Mutating a minibinder against ribonuclease VapC26

The target is VapC26 from Mycobacterium tuberculosis: MIIDTSALLAYFDAAEPDHAAVSECIDSSADALVVSPYVVAELDYLVATRVGVDAELAVLRELAGGAWELANCGAAEIEQAARIVTKYQDQRIGIADAANVVLADRYRTRTILTLDRRHFSALRPIGGGRFTVIP

The starting binder has 92 residues: GYPDLSEAIRFYNALYEKYADNHDAYFAILAELARAEPGNFNALRRAVGFARRHPEFKERARELVRERIAAAKSDELREGLEEIEERLDERR

Folding the sequences together gives this model.
């Protein structure tokens, strides 16, 4: 499954209203938990600024611990992501959302774990069809 | 805030810190946790991820995954566990 920043924030914060639903999706799945470098950077920034460095370090240690499929995004992935940004110009999606569409194709998954359901329901897999948006 | 960090994340971070100098004990506890909750993949993912970085644990991790494959009650679960076993042999 491809996991965006909103879902990871809810997973790491027990006080989030959606924490239980996101945790069930992650904890009960044997799927690869795919996290882009852009999602890591967004998560790091938000945790550091909203909570503090101790929480940021705990999150970084968790991401490094081996439970997560930390994806690489090189020149080829960025070029594909730029085409996705162009395709969805009217929605003003960013590199993080565009990279998640690219990585869904690369990892041959249509499952997106996000709290931004409307946002990702408007996006389409590269090969056609629809994303399965959870929780 | 920081006191509200997920209980699972606090638990696994504390586990790693406690056993940072004893990789055998760390892996053994992850294996026990994975066996105790077969519907929860938190400990299993961490055991596999640790073995990918510490090759001396790969055979133990493979045995753990194969135990879970043999006990799997659905084809979906079995297929997911087989993918975890394949990732154990993958490099970066």
């Amino acid at each position: 499954m491809i996991i965006d920043t909103s879902a990871l924030l809810a997973y790491f914060d027990a006080a989030e209203p959606d924490h239980a639903a996101v945790s069930e999706c992650i904890d009960s799945s044997a799927d690869a938990l795919v996290v882009s470098p852009y999602v890591v950077a967004e998560l790091d920034y938000l945790v550091a600024t909203r909570v503090g460095v101790d929480a940021e370090l705990a999150v970084l240690r968790e991401l490094a611990g081996g439970a997560w499929e930390l994806a690489n995004c090189g020149a080829a992935e960025i070029e594909q992501a730029a085409r996705i940004v162009t395709k969805y110009q009217d929605q003003r999606i960013g590199i993080a959302d565009a990279a998640n569409v690219v990585l869904a194709d690369r990892y041959r998954t249509r499952t997106i774990l996000t709290l931004d359901r409307r946002h990702f329901s408007a996006l389409r897999p590269i090969g056609g069809g629809r994303f399965t948006v959870i929780p | 805030g920081y006191p509200d960090l997920s209980e699972a994340i606090r638990f696994y971070n504390a586990l790693y810190e406690k056993y940072a100098d004893n990789h055998d004990a760390y892996f053994a506890i992850l294996a026990e946790l994975a066996r105790a909750e077969p519907g929860n993949f938190n400990a299993l993912r961490r055991a596999v991820g640790f073995a990918r970085r510490h090759p001396e644990f790969k055979e133990r991790a493979r045995e753990l995954v194969r135990e879970r494959i043999a006990a799997a009650k659905s084809d979906e679960l079995r297929e997911g566990l087989e993918e975890i076993e394949e990732r154990l042999d993958e490099r970066r």

The target site includes aromatic Y11 and F12, a helix end and loop from I26 to L33, and a stretch from R50 to E69 mixing small hydrophobic and charged residues. All structures and outcomes here are computed predictions, unverified by experiment. Each mutant is made from, and compared with, the best design so far, called the incumbent.

Does N40K with R87T tend to improve or spoil binding?

Result: Neither, in the prediction, so the incumbent stays. In a binder loop, K40 gains a salt bridge to target E24 and a hydrogen bond to S28, while binder T87 loses the bridge to target E69. These changes may cancel.

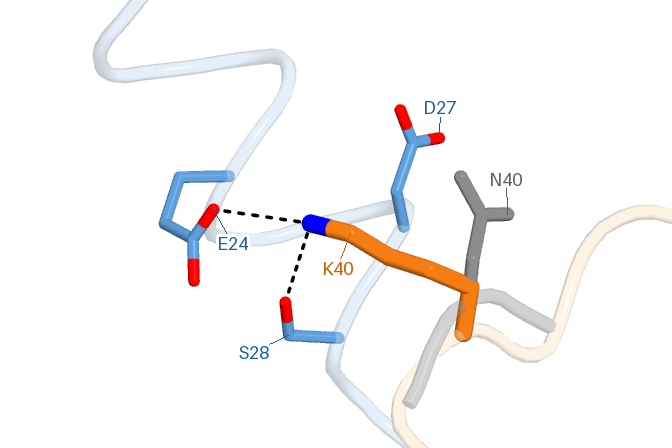
N40K beside target E24, D27 and S28, with the old side chain gray, the new orange and target residues blue. These views use one predicted model apiece and draw its polar contacts as dashes; the discussion ignores those that don't recur across predictions.

Does the D4M, N13Y, N42Y mutant show enhanced affinity?

Result: No, predicted affinity is comparable, and it is set aside. Binder M4 removes a negative charge near target D13. Binder Y13 and Y42 exchange their predecessors' hydrogen bonds for new ones and for packing around target R61 and W68, respectively, without evident benefit.

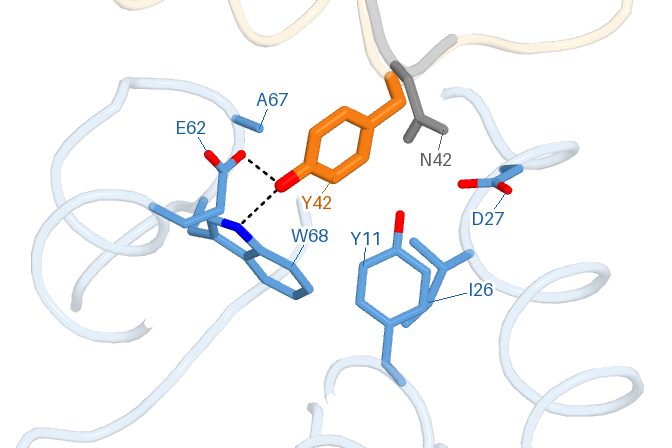
N42Y among target Y11, D27, E62 and W68.

Is the L5F, S6I, F41E mutant a stronger binder or a weaker one?

Result: A far weaker one, as modelled, and it is dropped. Binder L5 and S6 originally contact target F12, while binder F41 lies across target S28 to A30. The mutant cannot be placed reliably; glutamate may be unwelcome beside target D27.

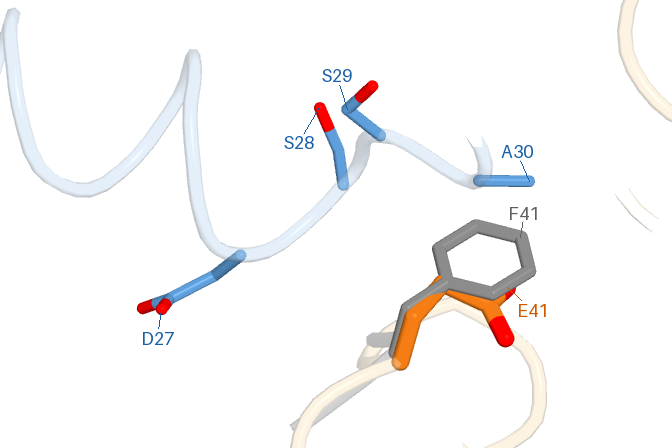
F41E with target D27 to A30.

Briefly: what do E17D and G39N do to binding?

Result: No effect is predicted, and neither is kept. In binder helix 1, D17 gains a salt bridge to target R61 that apparently adds little. Binder position 39 still only grazes the target.

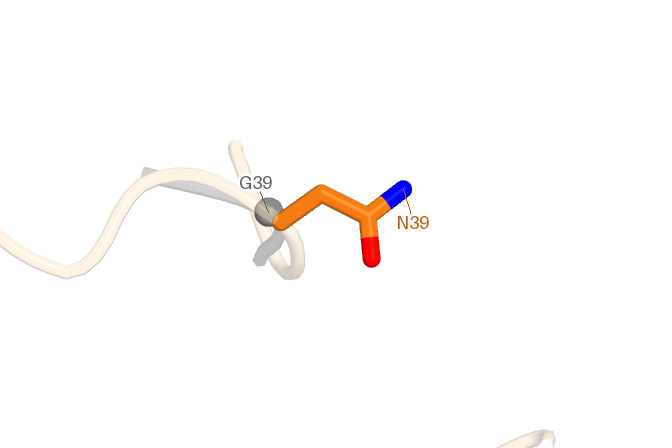
G39N, with no target residue close enough to draw.

Should the F50Y, R53H mutant bind worse than the incumbent?

Result: No, about the same is expected, so the incumbent remains. In binder helix 3, neither residue at 50 makes lasting target contact. H53 gives up arginine's hydrogen bonds to the backbone of target A64 and G65, suggesting they are dispensable.

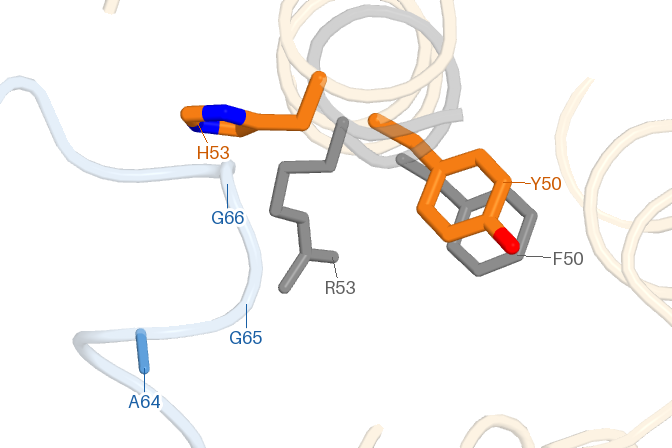
R53H and F50Y with target A64, G65 and G66.

Does the I9N, R45L mutant bind more tightly?

Result: No; predicted binding is far weaker, and it is discarded. In the incumbent, I9 rests against target F12 and E62, and binder R45 hydrogen-bonds to the backbone of target I26 and S29. No dependable pose emerges, perhaps because asparagine is too polar or because leucine's side chain cannot donate hydrogen bonds.

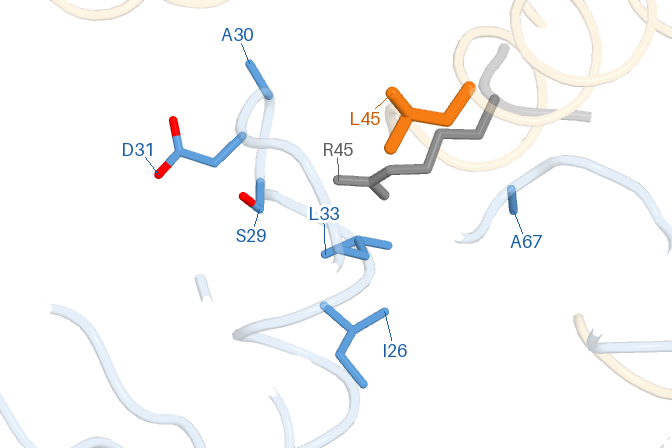
R45L near target I26, S29, L33 and A67.

Do N40H, F41L and R45I together improve or spoil binding?

Result: They are predicted to spoil it badly and are not kept. Binder N40 only brushes the target, but F41 and R45 both grip the helix end around target S29. Losing that grip is a plausible cause, though the mutant's placement is uncertain.

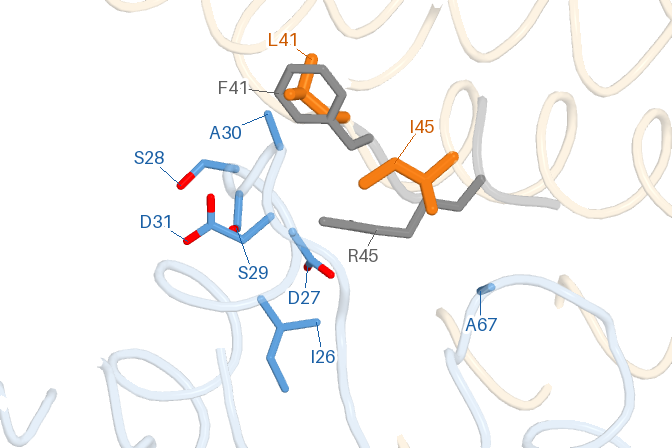
R45I and F41L with target I26 to D31 and A67.

Does the Y2L, I9V mutant show enhanced affinity?

Result: Yes, predicted affinity is slightly enhanced, making it the incumbent. In the binder's opening loop, Y2 lies against target V51, D54 and A55, whereas leucine reaches a largely hydrophobic patch including target L9, F12, V47 and V51. Binder V9 keeps isoleucine's partners. Either mutation could supply the gain.

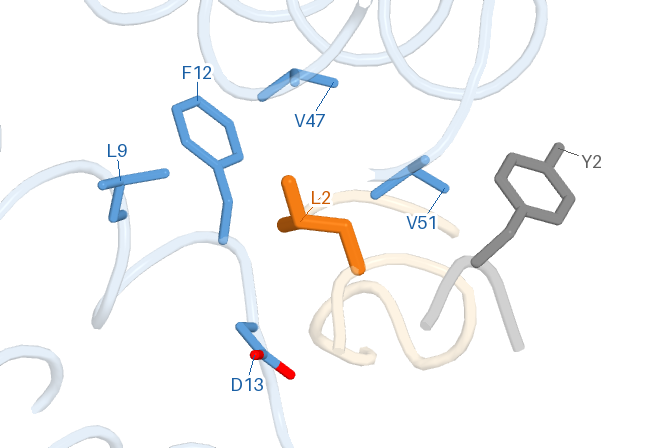
Y2L among target L9, F12, V47 and V51, with the old binder laid onto the new pose.

Which better describes the P3E, V9Q mutant: stronger or weaker?

Result: Weaker, by prediction, so it is dropped. Binder E3 trades proline's packing against target V51 for a position near the like-charged D13. Binder Q9 gains a hydrogen bond to target Y11 but puts a polar group against F12. Repulsion and the cost of shedding water may both contribute.

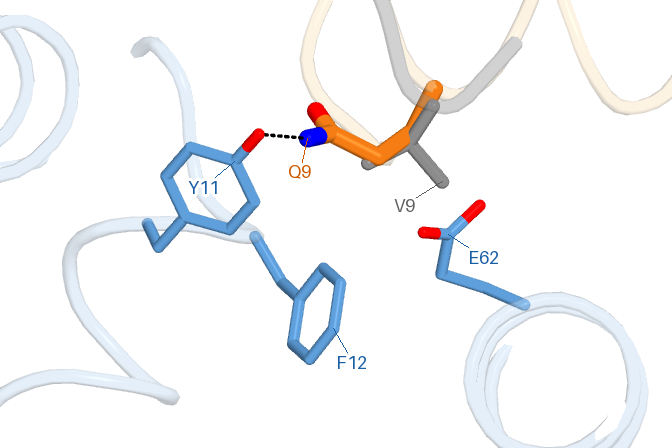
V9Q beside target Y11, F12 and E62.

Briefly: how do F41K and G80M affect binding?

Result: They impair predicted binding severely and are rejected. Binder F41 covers target S28 to A30, and binder G80 just reaches target A30. With no trustworthy pose for the mutant, lost aromatic packing and crowding by methionine remain guesses.

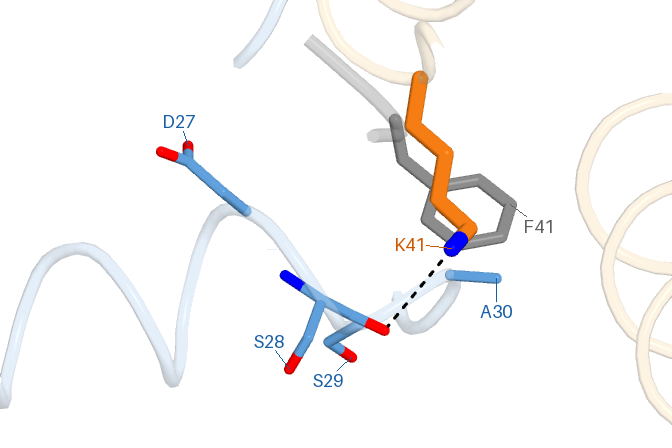
F41K with target D27 to A30.

Should the G39N, R53S mutant bind worse?

Result: No, it is computed to bind about equally, and the incumbent stands. Binder N39 remains peripheral, while S53 loses the hydrogen bonds to target A64 and G65, again at little apparent cost.

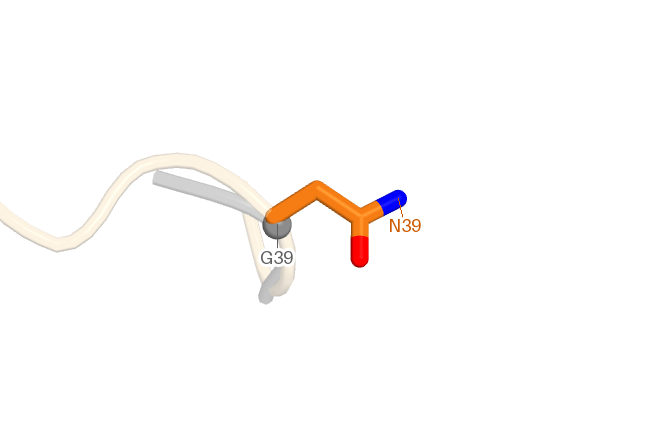
G39N, with no target residue near enough to show.

Does the V9Y, N13L, R53F mutant bind more tightly?

Result: No; modelled binding is far weaker, so it is discarded. Binder Y9 keeps valine's partners and adds hydrogen bonds to the backbone of target A58 and V59. However, binder L13 and F53 lose hydrogen bonds to the target backbone, and binder L2 leaves target F12, D13 and V47. The bulky tyrosine may displace its neighbours.

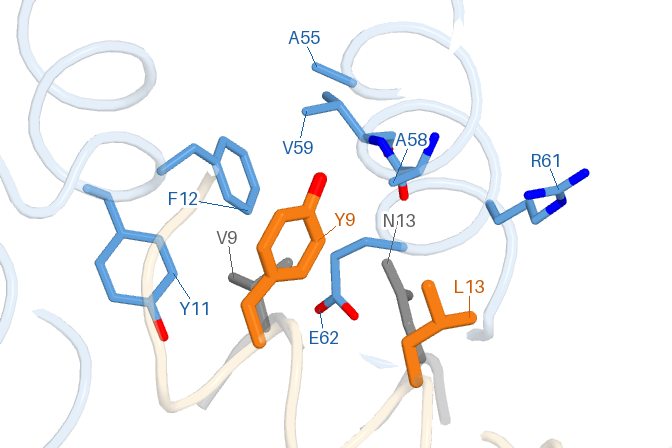
V9Y and N13L near target F12, A58, V59 and E62.

Do D4R and Y16R tend to improve or spoil binding?

Result: They improve it in the prediction, and both are carried forward. Binder R4 keeps the backbone hydrogen bond to target A14 and adds packing against A15. Where binder Y16 has no lasting contact, R16 reaches the backbone of target R61 and touches G65. Arginines may also suit these acidic surroundings.

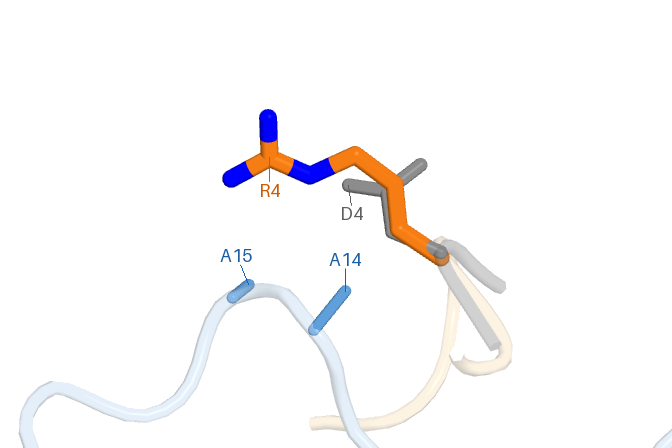
D4R beside target A14 and A15.

Does the N42M, R46T, G80N mutant show enhanced affinity?

Result: Yes, computed affinity rises, and it becomes the incumbent. Binder M42 swaps a hydrogen bond to target D27 for packing against D27 and W68, and binder N80 settles against target A30. Binder T46 gives up the salt bridge to target E62, which binder R16 takes over. Better packing may explain the shared gain.

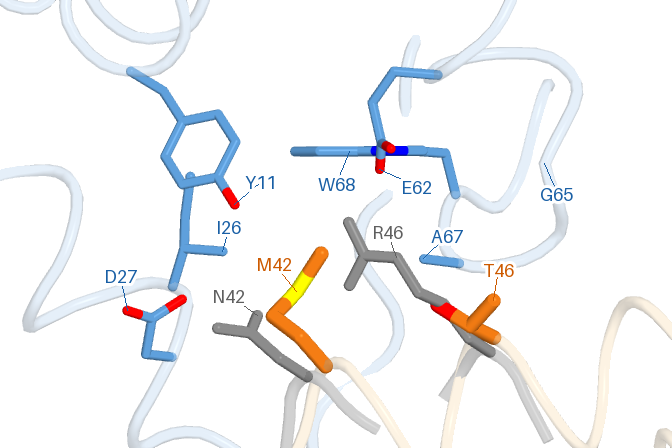
N42M and R46T with target D27, E62, A67 and W68.

Is the R45L, T46Y, N80V mutant stronger or weaker?

Result: Far weaker, as predicted, and it is dropped. Leucine cannot reproduce binder R45's hydrogen bonds to the backbone of target I26, S29 and D31. Without a reliable pose, the effects of enlarging peripheral binder T46 and altering N80's contact with target A30 are unclear.

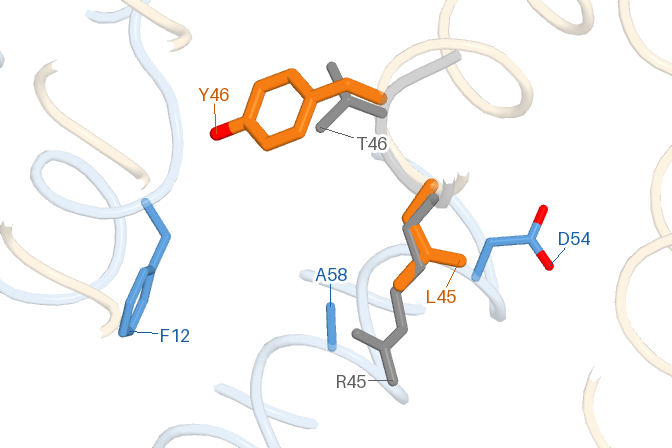
R45L and T46Y with target F12, D54 and A58, the old binder laid onto the new pose.

Briefly: what do R4N and R16Q do to binding?

Result: Essentially nothing in the prediction, so the arginines stay. Salt bridges to target D13 and E62 disappear, but binder N4 retains the backbone bond to target A14, and binder Q16 leans on target R61. The positive charges therefore seem optional.

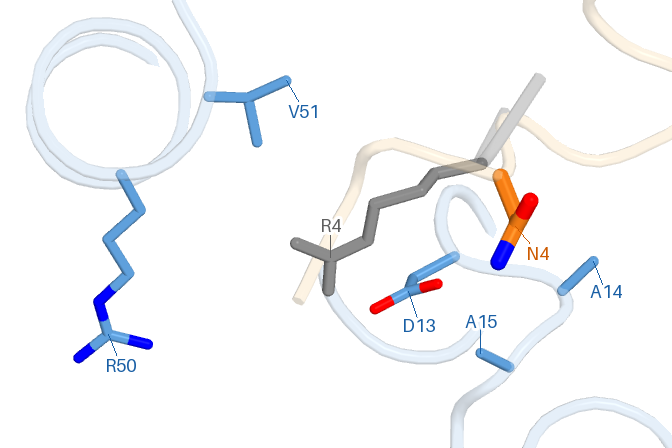
R4N near target D13, A14 and V51.

Should the G1W, Y12H mutant bind worse?

Result: No, similar binding is expected, and the incumbent is retained. At the binder's tip, W1 lies against target V51 and A55, where glycine hardly reaches, while binder position 12 still only skims target E62. The contacts do not explain why extra packing brings no gain.

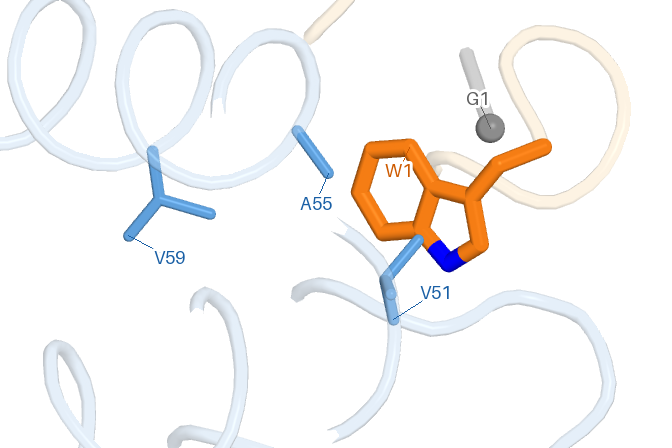
G1W beside target V51, A55 and V59.

Does the V9I, R16F mutant bind more tightly?

Result: No; predicted binding is weaker, and it is rejected. Binder I9 adds packing against target A58 and V59, but binder F16 loses contact with target E62 and G65. Since glutamine seems tolerated at 16, losing contact may matter more than losing charge, though I9 could contribute.

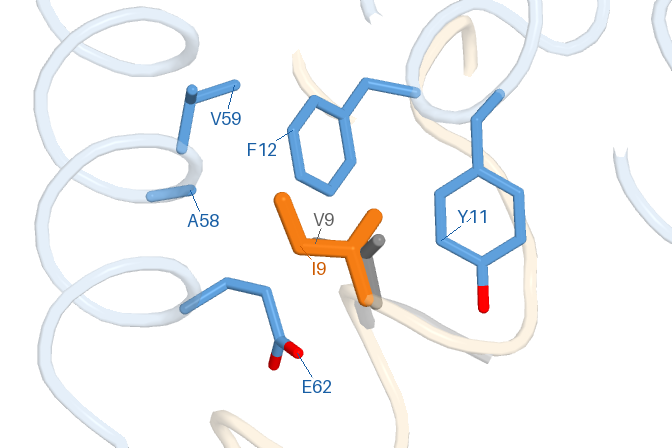
V9I among target F12, A58, V59 and E62.

The best design carries Y2L, D4R, I9V, Y16R, N42M, R46T and G80N. It has a confidently modelled interface and is predicted to bind far better than the start.

Its sequence is: GLPRLSEAVRFYNALREKYADNHDAYFAILAELARAEPGNFMALRTAVGFARRHPEFKERARELVRERIAAAKSDELRENLEEIEERLDERR

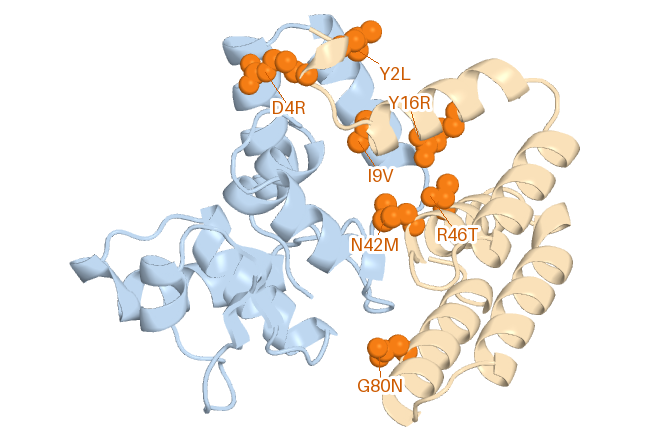
The final complex, with the target pale blue, the binder pale orange and side chains that differ from the start as orange spheres.

What does VapC26 want from a binder? The predictions favor keeping aromatic F41 over target S28 to A30, and binder R45 donating hydrogen bonds to the neighbouring target backbone. Every mutant replacing either fares far worse, although each carries other mutations too.

Around that core, they favor moderately sized hydrophobic binder residues: leucine at 2, valine at 9 against target F12, and methionine at 42 against target W68, accompanied by binder T46 and N80. Binder positions 4 and 6 pair with the target backbone at A14 and F12. Arginine or a neutral amide suits binder positions 4 and 16, while R53 appears replaceable.

The predictions discourage combinations that place a polar or bulky residue at binder position 9, an acid near target D13, or an aromatic ring at binder position 16. Extra peripheral contacts often leave predicted binding unchanged.